# Designing a Minibinder for a Kutzneria UPF0261 Protein

The target is a UPF0261 domain-containing protein from Kutzneria.

Target sequence: MVTVVLLGAPNAEGAEYAWLMDRVRVGGCEPVALDGASAADVLVKLHEQGRLHGVLAVGGPTGGSPAFAALRALPIGVPKLLVTARDHNTHGGVTDLTTMHSVVDIDGIDQVSERILDNAAAAITGMARSYHAGRHNPTRHHRPLVATTVPATRPQLEHWGYAVVVVPDSRPLPSLVDSGFLAGVISTDATAAYTVPHVVCDDAAYAPEAADDLHHIITGGS

Starting binder sequence: SDEELFEAYASIFVPFPDEDEQEELRRIMRRAYDEAAARGPLTEDEIIDIVFDGALEFQRRARERR

Predicted complex (target, then binder):
Amino acid sequence: MVTVVLLGAPNAEGAEYAWLMDRVRVGGCEPVALDGASAADVLVKLHEQGRLHGVLAVGGPTGGSPAFAALRALPIGVPKLLVTARDHNTHGGVTDLTTMHSVVDIDGIDQVSERILDNAAAAITGMARSYHAGRHNPTRHHRPLVATTVPATRPQLEHWGYAVVVVPDSRPLPSLVDSGFLAGVISTDATAAYTVPHVVCDDAAYAPEAADDLHHIITGGS
Amino acid sequence: SDEELFEAYASIFVPFPDEDEQEELRRIMRRAYDEAAARGPLTEDEIIDIVFDGALEFQRRARERR
């Protein structure tokens, strides 16, 4: 069973959510609606149980980012779609959120919102079915992965045999660590703590030494 | 308590806009919870499973009515 969660408001008088429920079913997935403001913990637990395959939210968050907080709580790789005509760029760089620009504020069903929401439902059900079908496949990537905010560390990390992703800043690092992708992290932030080996490199002139230090921590000094 | 966790999680799951459907969803969840709770204490994960399974059953019944 492929399940797509819809994040909505508790007073759910919105014809747009009834429409989405139907279109998700047509797309071959089972829809379940949650209150977006309270959903984050439930979504994480459903994901851990293997019962969550995609999340769709419509509109911007009311009084903050309650739906966005729930979407950010899920690991990288879980399909996450937000349909909005508002300020969606504030969520970029934190996680793998797909944003569909609705062009108009979605308020009920009309000739415009119907087409946009049809596409949103098709997109999330396609991603959720693909995610569900492939979630047990072994990875083809065998090198341990390091994320770094310091591009100058990459050549020495590659010398040690790591795959390297360069991130523009520290915003995606918690999601990358929590998703289980990383053997280690290099950052510029001495106050950050991660559940994987972490070396601080605040001066690119010492980038090779920082890469060596991280390698020694990862391997126990061998 | 288990009852407090059940009520908190049950309140997060919403049907679309029909008050009769909201009441049906709550009845499905309450019945499943009461049956499970009669067998002993429940973990938080078990309570979430009960509530989520209730939502899936509600959706199955709604599909069959249409």

All structures and outcomes here are computed rather than measured, with each substitution's effect inferred from a prediction of the interface.

## The binder's loop and third helix

What happens when the binder takes Phe16Ile in its loop and Leu56Tyr in helix 3?

Result: The design is predicted to bind much worse. Phe16 originally packs against target Tyr17, Ala18, Met21 and Ala33, and Leu56 against target Met1 and Glu30. The variant has no reliable pose, and neither substitution can be singled out. The starting binder remains the template, the best design so far, on which each new design is built.

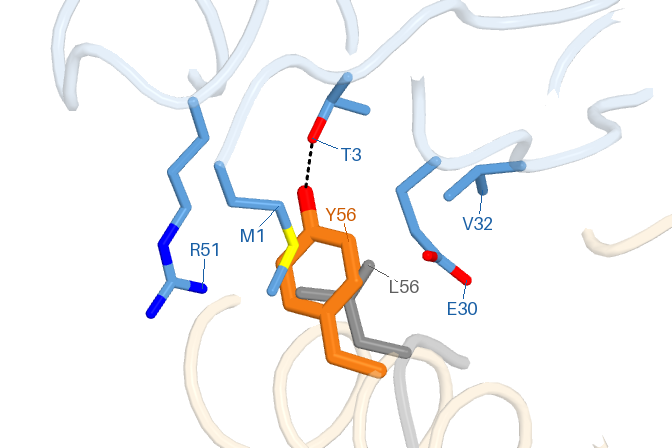
Leu56Tyr near target Met1, Glu30 and Val32, with the old side chain gray, the new one orange and target residues blue. In every panel, a dashed line is a polar contact in that particular model; the text goes by what most predictions agree on, which may be fewer bonds.

How does Leu56Glu fare in helix 3?

Result: It is computed to be unfavorable. Glutamate trades leucine's packing on target Met1 and Glu30 for a salt bridge to target Arg51. The charge pair apparently does not repay the lost nonpolar contact.

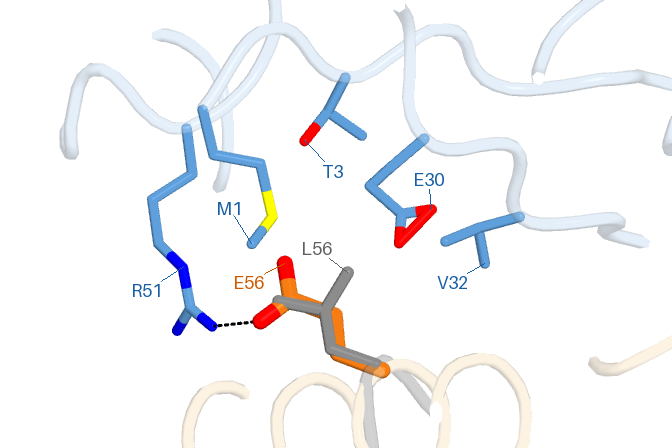
Leu56Glu with target Met1, Glu30 and Arg51.

What do the loop substitutions Pro15Leu and Phe16Asn do together?

Result: Predicted binding is worse. Neither residue at position 15 holds a steady contact, while Asn16 only grazes target Gly14 and Ala18. Losing the ring's broad packing is a plausible cause, though the pair leaves that open.

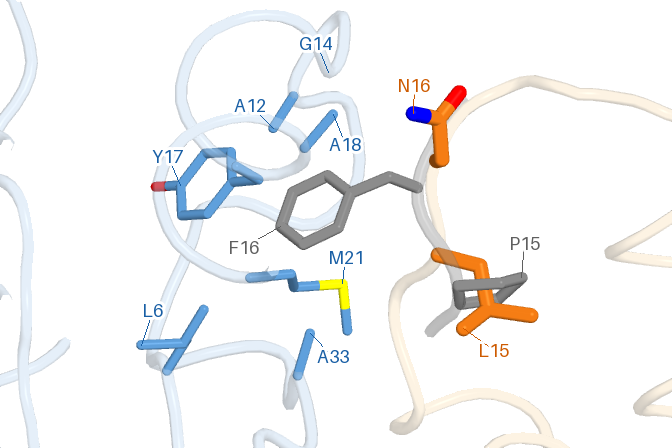
Pro15Leu and Phe16Asn near target Gly14, Tyr17, Ala18 and Met21.

## Along helix 3

What is the effect of Ile48Phe?

Result: The design is predicted to bind about as well, and the template stays. Isoleucine packs on target Lys45, and the ring adds target Val42, Leu46 and Gln49. However, binder Phe16 loses target Met21 and binder Phe52 loses target Thr3, so gains and losses may cancel.

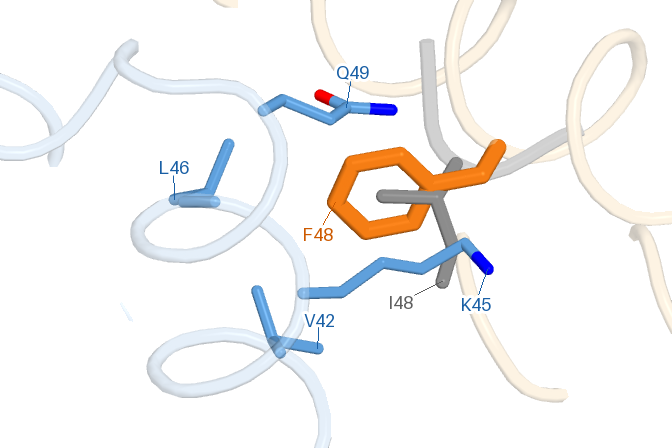
Ile48Phe with target Val42, Lys45, Leu46 and Gln49.

How does Gln59Leu change the prediction?

Result: It is computed to be highly unfavorable. Glutamine hydrogen-bonds to target Arg25, which leucine's side chain cannot do, and the variant yields no dependable pose. This suggests the site needs a polar partner for the arginine.

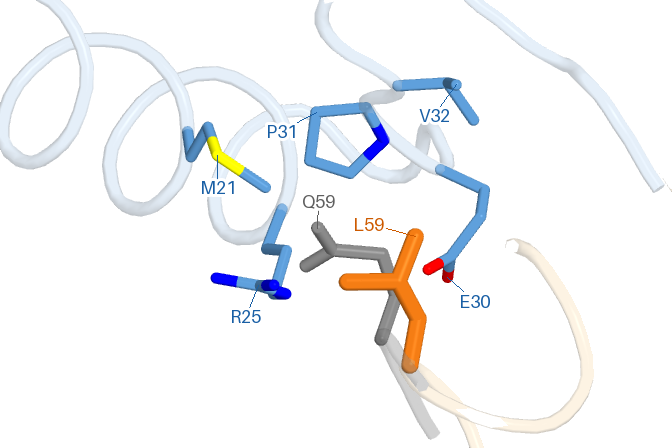
Gln59Leu with target Met21, Arg25 and Glu30.

What follows from Leu56Phe?

Result: The binder is predicted to bind far worse. The ring keeps target Met1 and exchanges target Glu30 for Thr3 and Val32, contacts that do not explain the drop. With glutamate also unfavorable, the site may prefer a nonpolar side chain of leucine's size and shape.

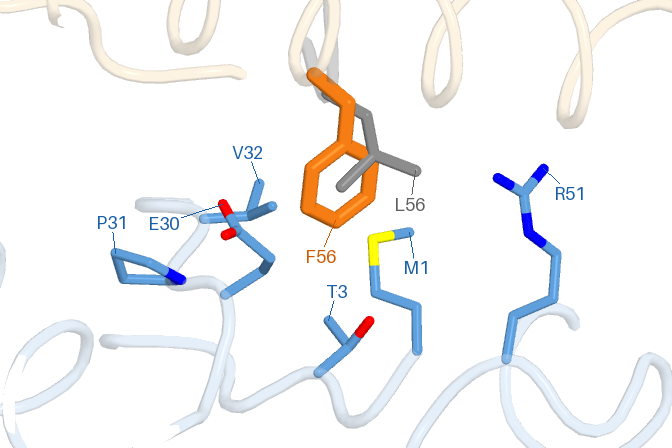
Leu56Phe with target Met1, Thr3 and Val32.

How does Asp49Gln fare?

Result: This design is predicted to bind better and becomes the template. Aspartate's salt bridge to target Arg51 gives way to packing against the target's own Gln49. Binder Ile48, Leu56 and Gln59 also gain contacts with target Leu46, Val32 and Met21, respectively. The longer, neutral side chain may let the whole helix settle more closely.

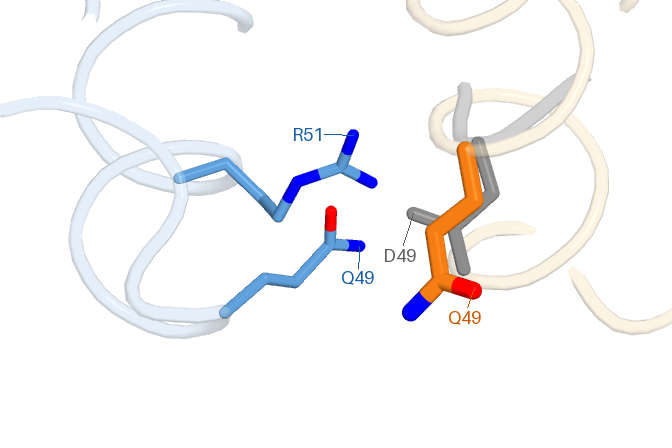
Binder Asp49Gln with target Gln49 and Arg51.

## The loop and its surroundings

What does Phe16Asn do alone?

Result: The substitution is computed to be unfavorable. In this template, the ring packs on target Ala12, Tyr17, Met21 and Ala33, whereas asparagine merely brushes Met21. A small polar group seems unable to cover this largely nonpolar patch.

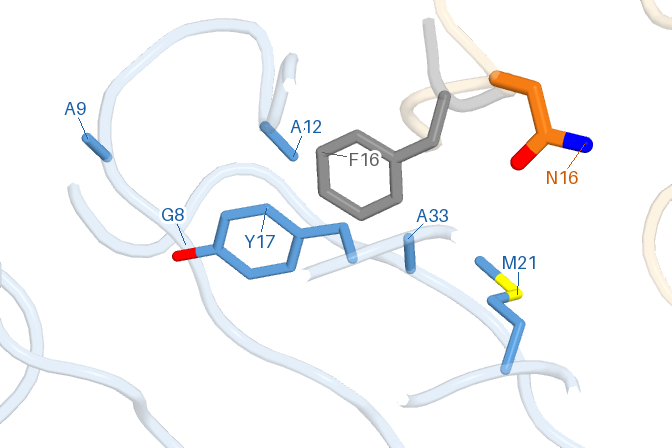
Phe16Asn with target Ala12, Tyr17, Met21 and Ala33.

What happens with Val14Ala in the same loop?

Result: Predicted binding worsens. Valine packs along target Ala33, Leu34 and Asp35 and makes a backbone hydrogen bond to Ala33. Alanine keeps none of these steadily. The branched side chain probably helps hold the backbone against the target's strand.

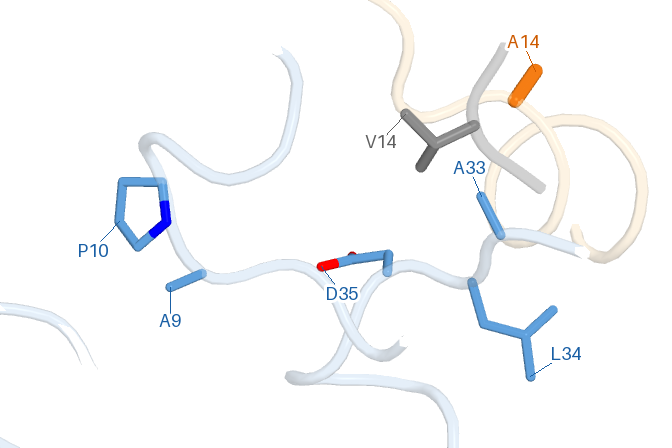
Val14Ala with target Ala33, Leu34 and Asp35.

How do Pro15Gln in the loop and Ile48Val in helix 3 fare together?

Result: The pair is computed to be favorable, and both substitutions join Asp49Gln in the template. Where proline had no steady contact, Gln15 packs on target Ala33 and hydrogen-bonds to its backbone. Val48 keeps isoleucine's packing on target Lys45 and Leu46, and binder Ile12 gains target Val42. The new hydrogen bond may help, but neither substitution is tested alone.

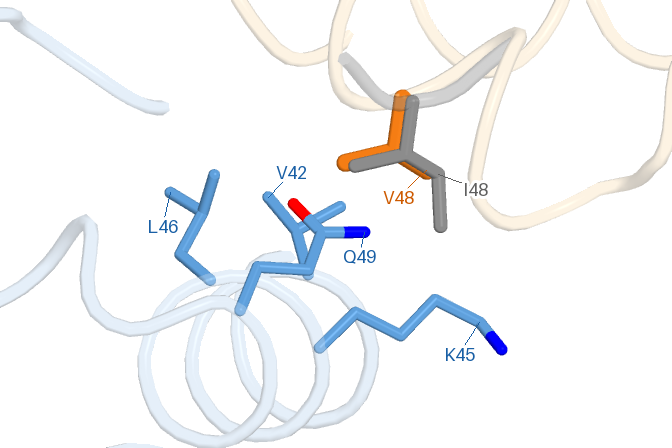
Ile48Val with target Val42, Lys45 and Leu46.

## The helices and the target's strand

What comes of combining Ile12Val in helix 1 with Ala55Gln in helix 3?

Result: The design is predicted to bind much worse. Val12 retains isoleucine's packing on target Leu34, Ser38 and Val42 and its backbone bond to target Asp35. Gln55, like alanine, only skims target Val32. The losses lie in the binder's loop: Gln15 gives up its bond to target Ala33, and Phe16 leaves target Gly8 and Ala12.

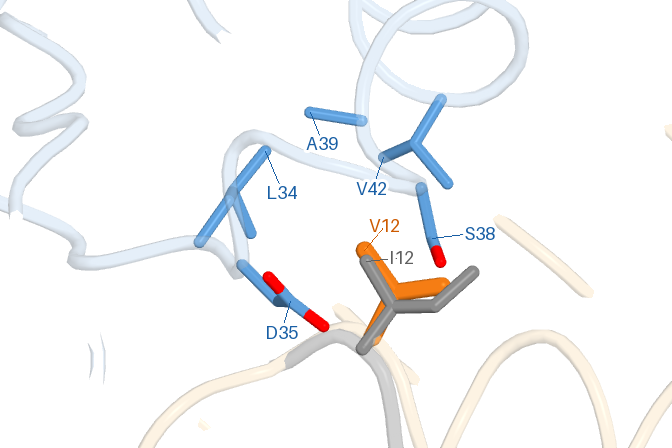
Ile12Val with target Leu34, Asp35, Ser38 and Val42.

What does Ala55Gln do by itself?

Result: It is computed to be unfavorable, though less so than the pair. Glutamine now packs on target Val32 and Ala33 and hydrogen-bonds to the Ala33 backbone. Binder Val14 loses its own bond to that residue and its packing on target Ala33 and Leu34. A larger side chain at position 55 may disturb the loop's seating.

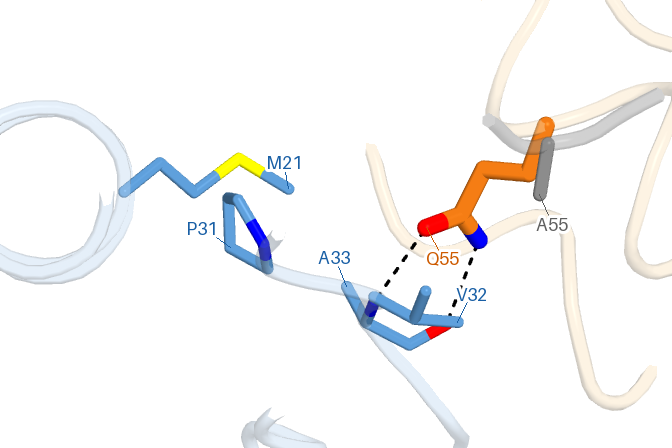
Ala55Gln with target Val32 and Ala33.

How does Phe52Pro in helix 3 affect the design?

Result: Far worse binding is predicted. Phenylalanine packs among target Thr3, Val32, Leu46 and Arg51, and without it no trustworthy pose emerges. Proline both removes the ring and tends to break helices, so either effect could be responsible.

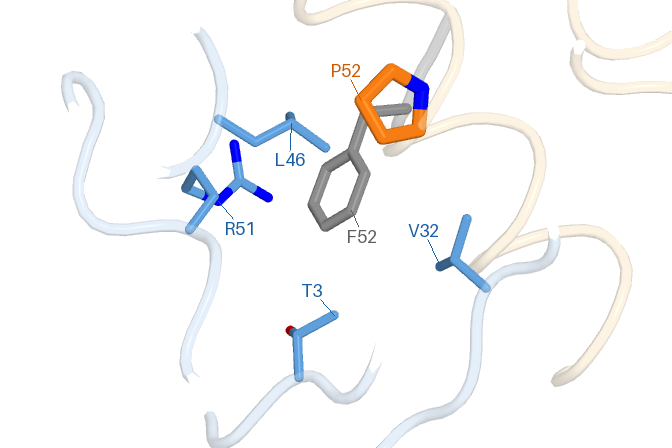
Phe52Pro laid onto the template's pose, with target Thr3, Val32, Leu46 and Arg51.

What is the effect of Gln49Asn in the binder's helix 3?

Result: The design is predicted to bind worse. Asparagine replaces packing on target Gln49 with hydrogen bonds to target Gln49 and Arg51. Binder Asp45 loses its backbone bond to target Gln49, and binder Gln59 loses target Met21. Since both aspartate and asparagine trail glutamine, length seems to matter more here than polar bonds.

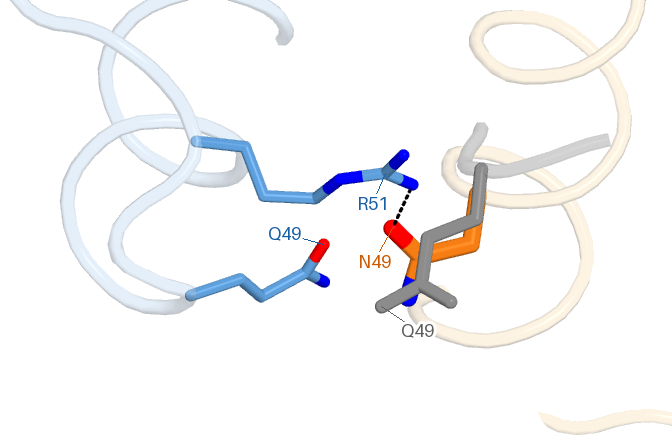
Binder Gln49Asn with target Gln49 and Arg51.

How does Ile12Val fare alongside Ala37Leu in helix 2?

Result: This combination is computed to be unfavorable. Val12 keeps the earlier contacts and adds target Ala39, while position 37 has no steady contact before or after. Binder Gln15 loses target Ala33, and binder Phe16 loses target Gly8. Both designs containing Val12 loosen the loop, but neither isolates its effect.

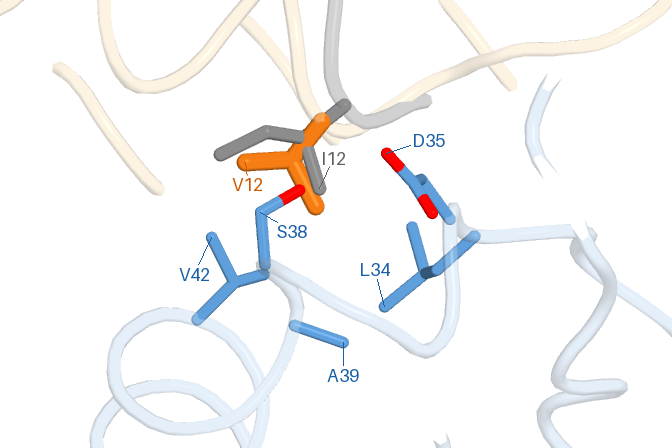
Ile12Val with target Leu34, Ser38, Ala39 and Val42.

What happens when Phe16Asp in the loop accompanies Ala55Gln?

Result: The binder is predicted to bind worse. Aspartate holds none of the ring's contacts with target Gly8, Ala12, Tyr17 and Ala33, and Gln55 only grazes target Val32. A charge probably suits the ring's patch poorly, but Ala55Gln is unfavorable alone, so aspartate's share is uncertain.

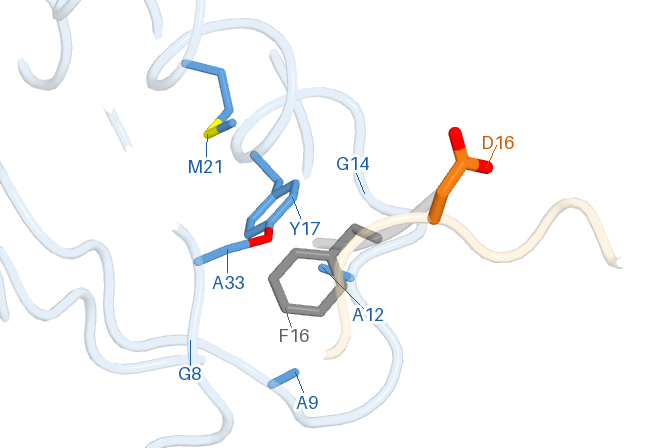
Phe16Asp with target Gly8, Ala12, Tyr17 and Ala33.

## What the target wants from a binder

The best design carries Pro15Gln, Ile48Val and Asp49Gln. It has a confidently modelled interface and is predicted to bind far better than the starting binder.

Final binder sequence: SDEELFEAYASIFVQFPDEDEQEELRRIMRRAYDEAAARGPLTEDEIVQIVFDGALEFQRRARERR

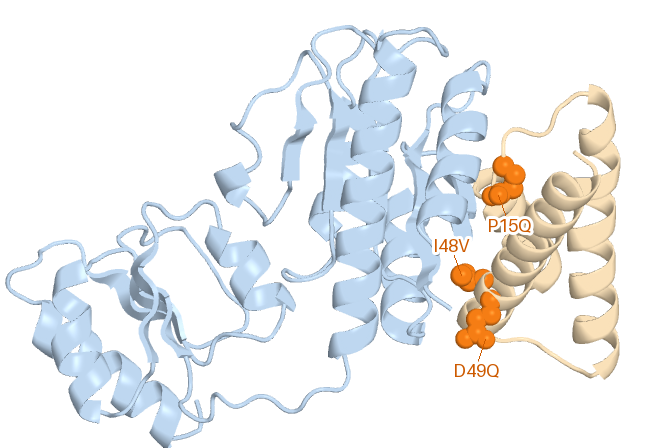
The final complex, with the target pale blue, the binder pale orange and side chains that differ from the start as orange spheres.

The predictions favor a binder that lies along the target's strand from Val32 to Asp35. Binder Ile12 and Val14 supply branched nonpolar side chains and backbone hydrogen bonds, Phe13 packs beside them, and the Phe16 ring covers the patch around target Tyr17. Gln15 adds a bond to target Ala33, although its benefit is seen only together with Val48.

In the binder's helix 3, the predictions favor keeping Phe52 and Leu56 against target Val32, a small residue at 55, and a hydrogen-bonding Gln59 facing target Arg25. Position 49 does best with glutamine, while 48 accepts nonpolar side chains of several sizes. Binder Asp45 and Asp53 form salt bridges with target Lys45 and Arg51, but their importance is untested.

The predictions argue against alanine at binder position 14, small polar residues at 16, shorter polar side chains at 49, proline at 52, glutamine at 55, glutamate or an aromatic ring at 56, and leucine at 59. They also disfavor adding a salt bridge or hydrogen bond at the expense of existing packing.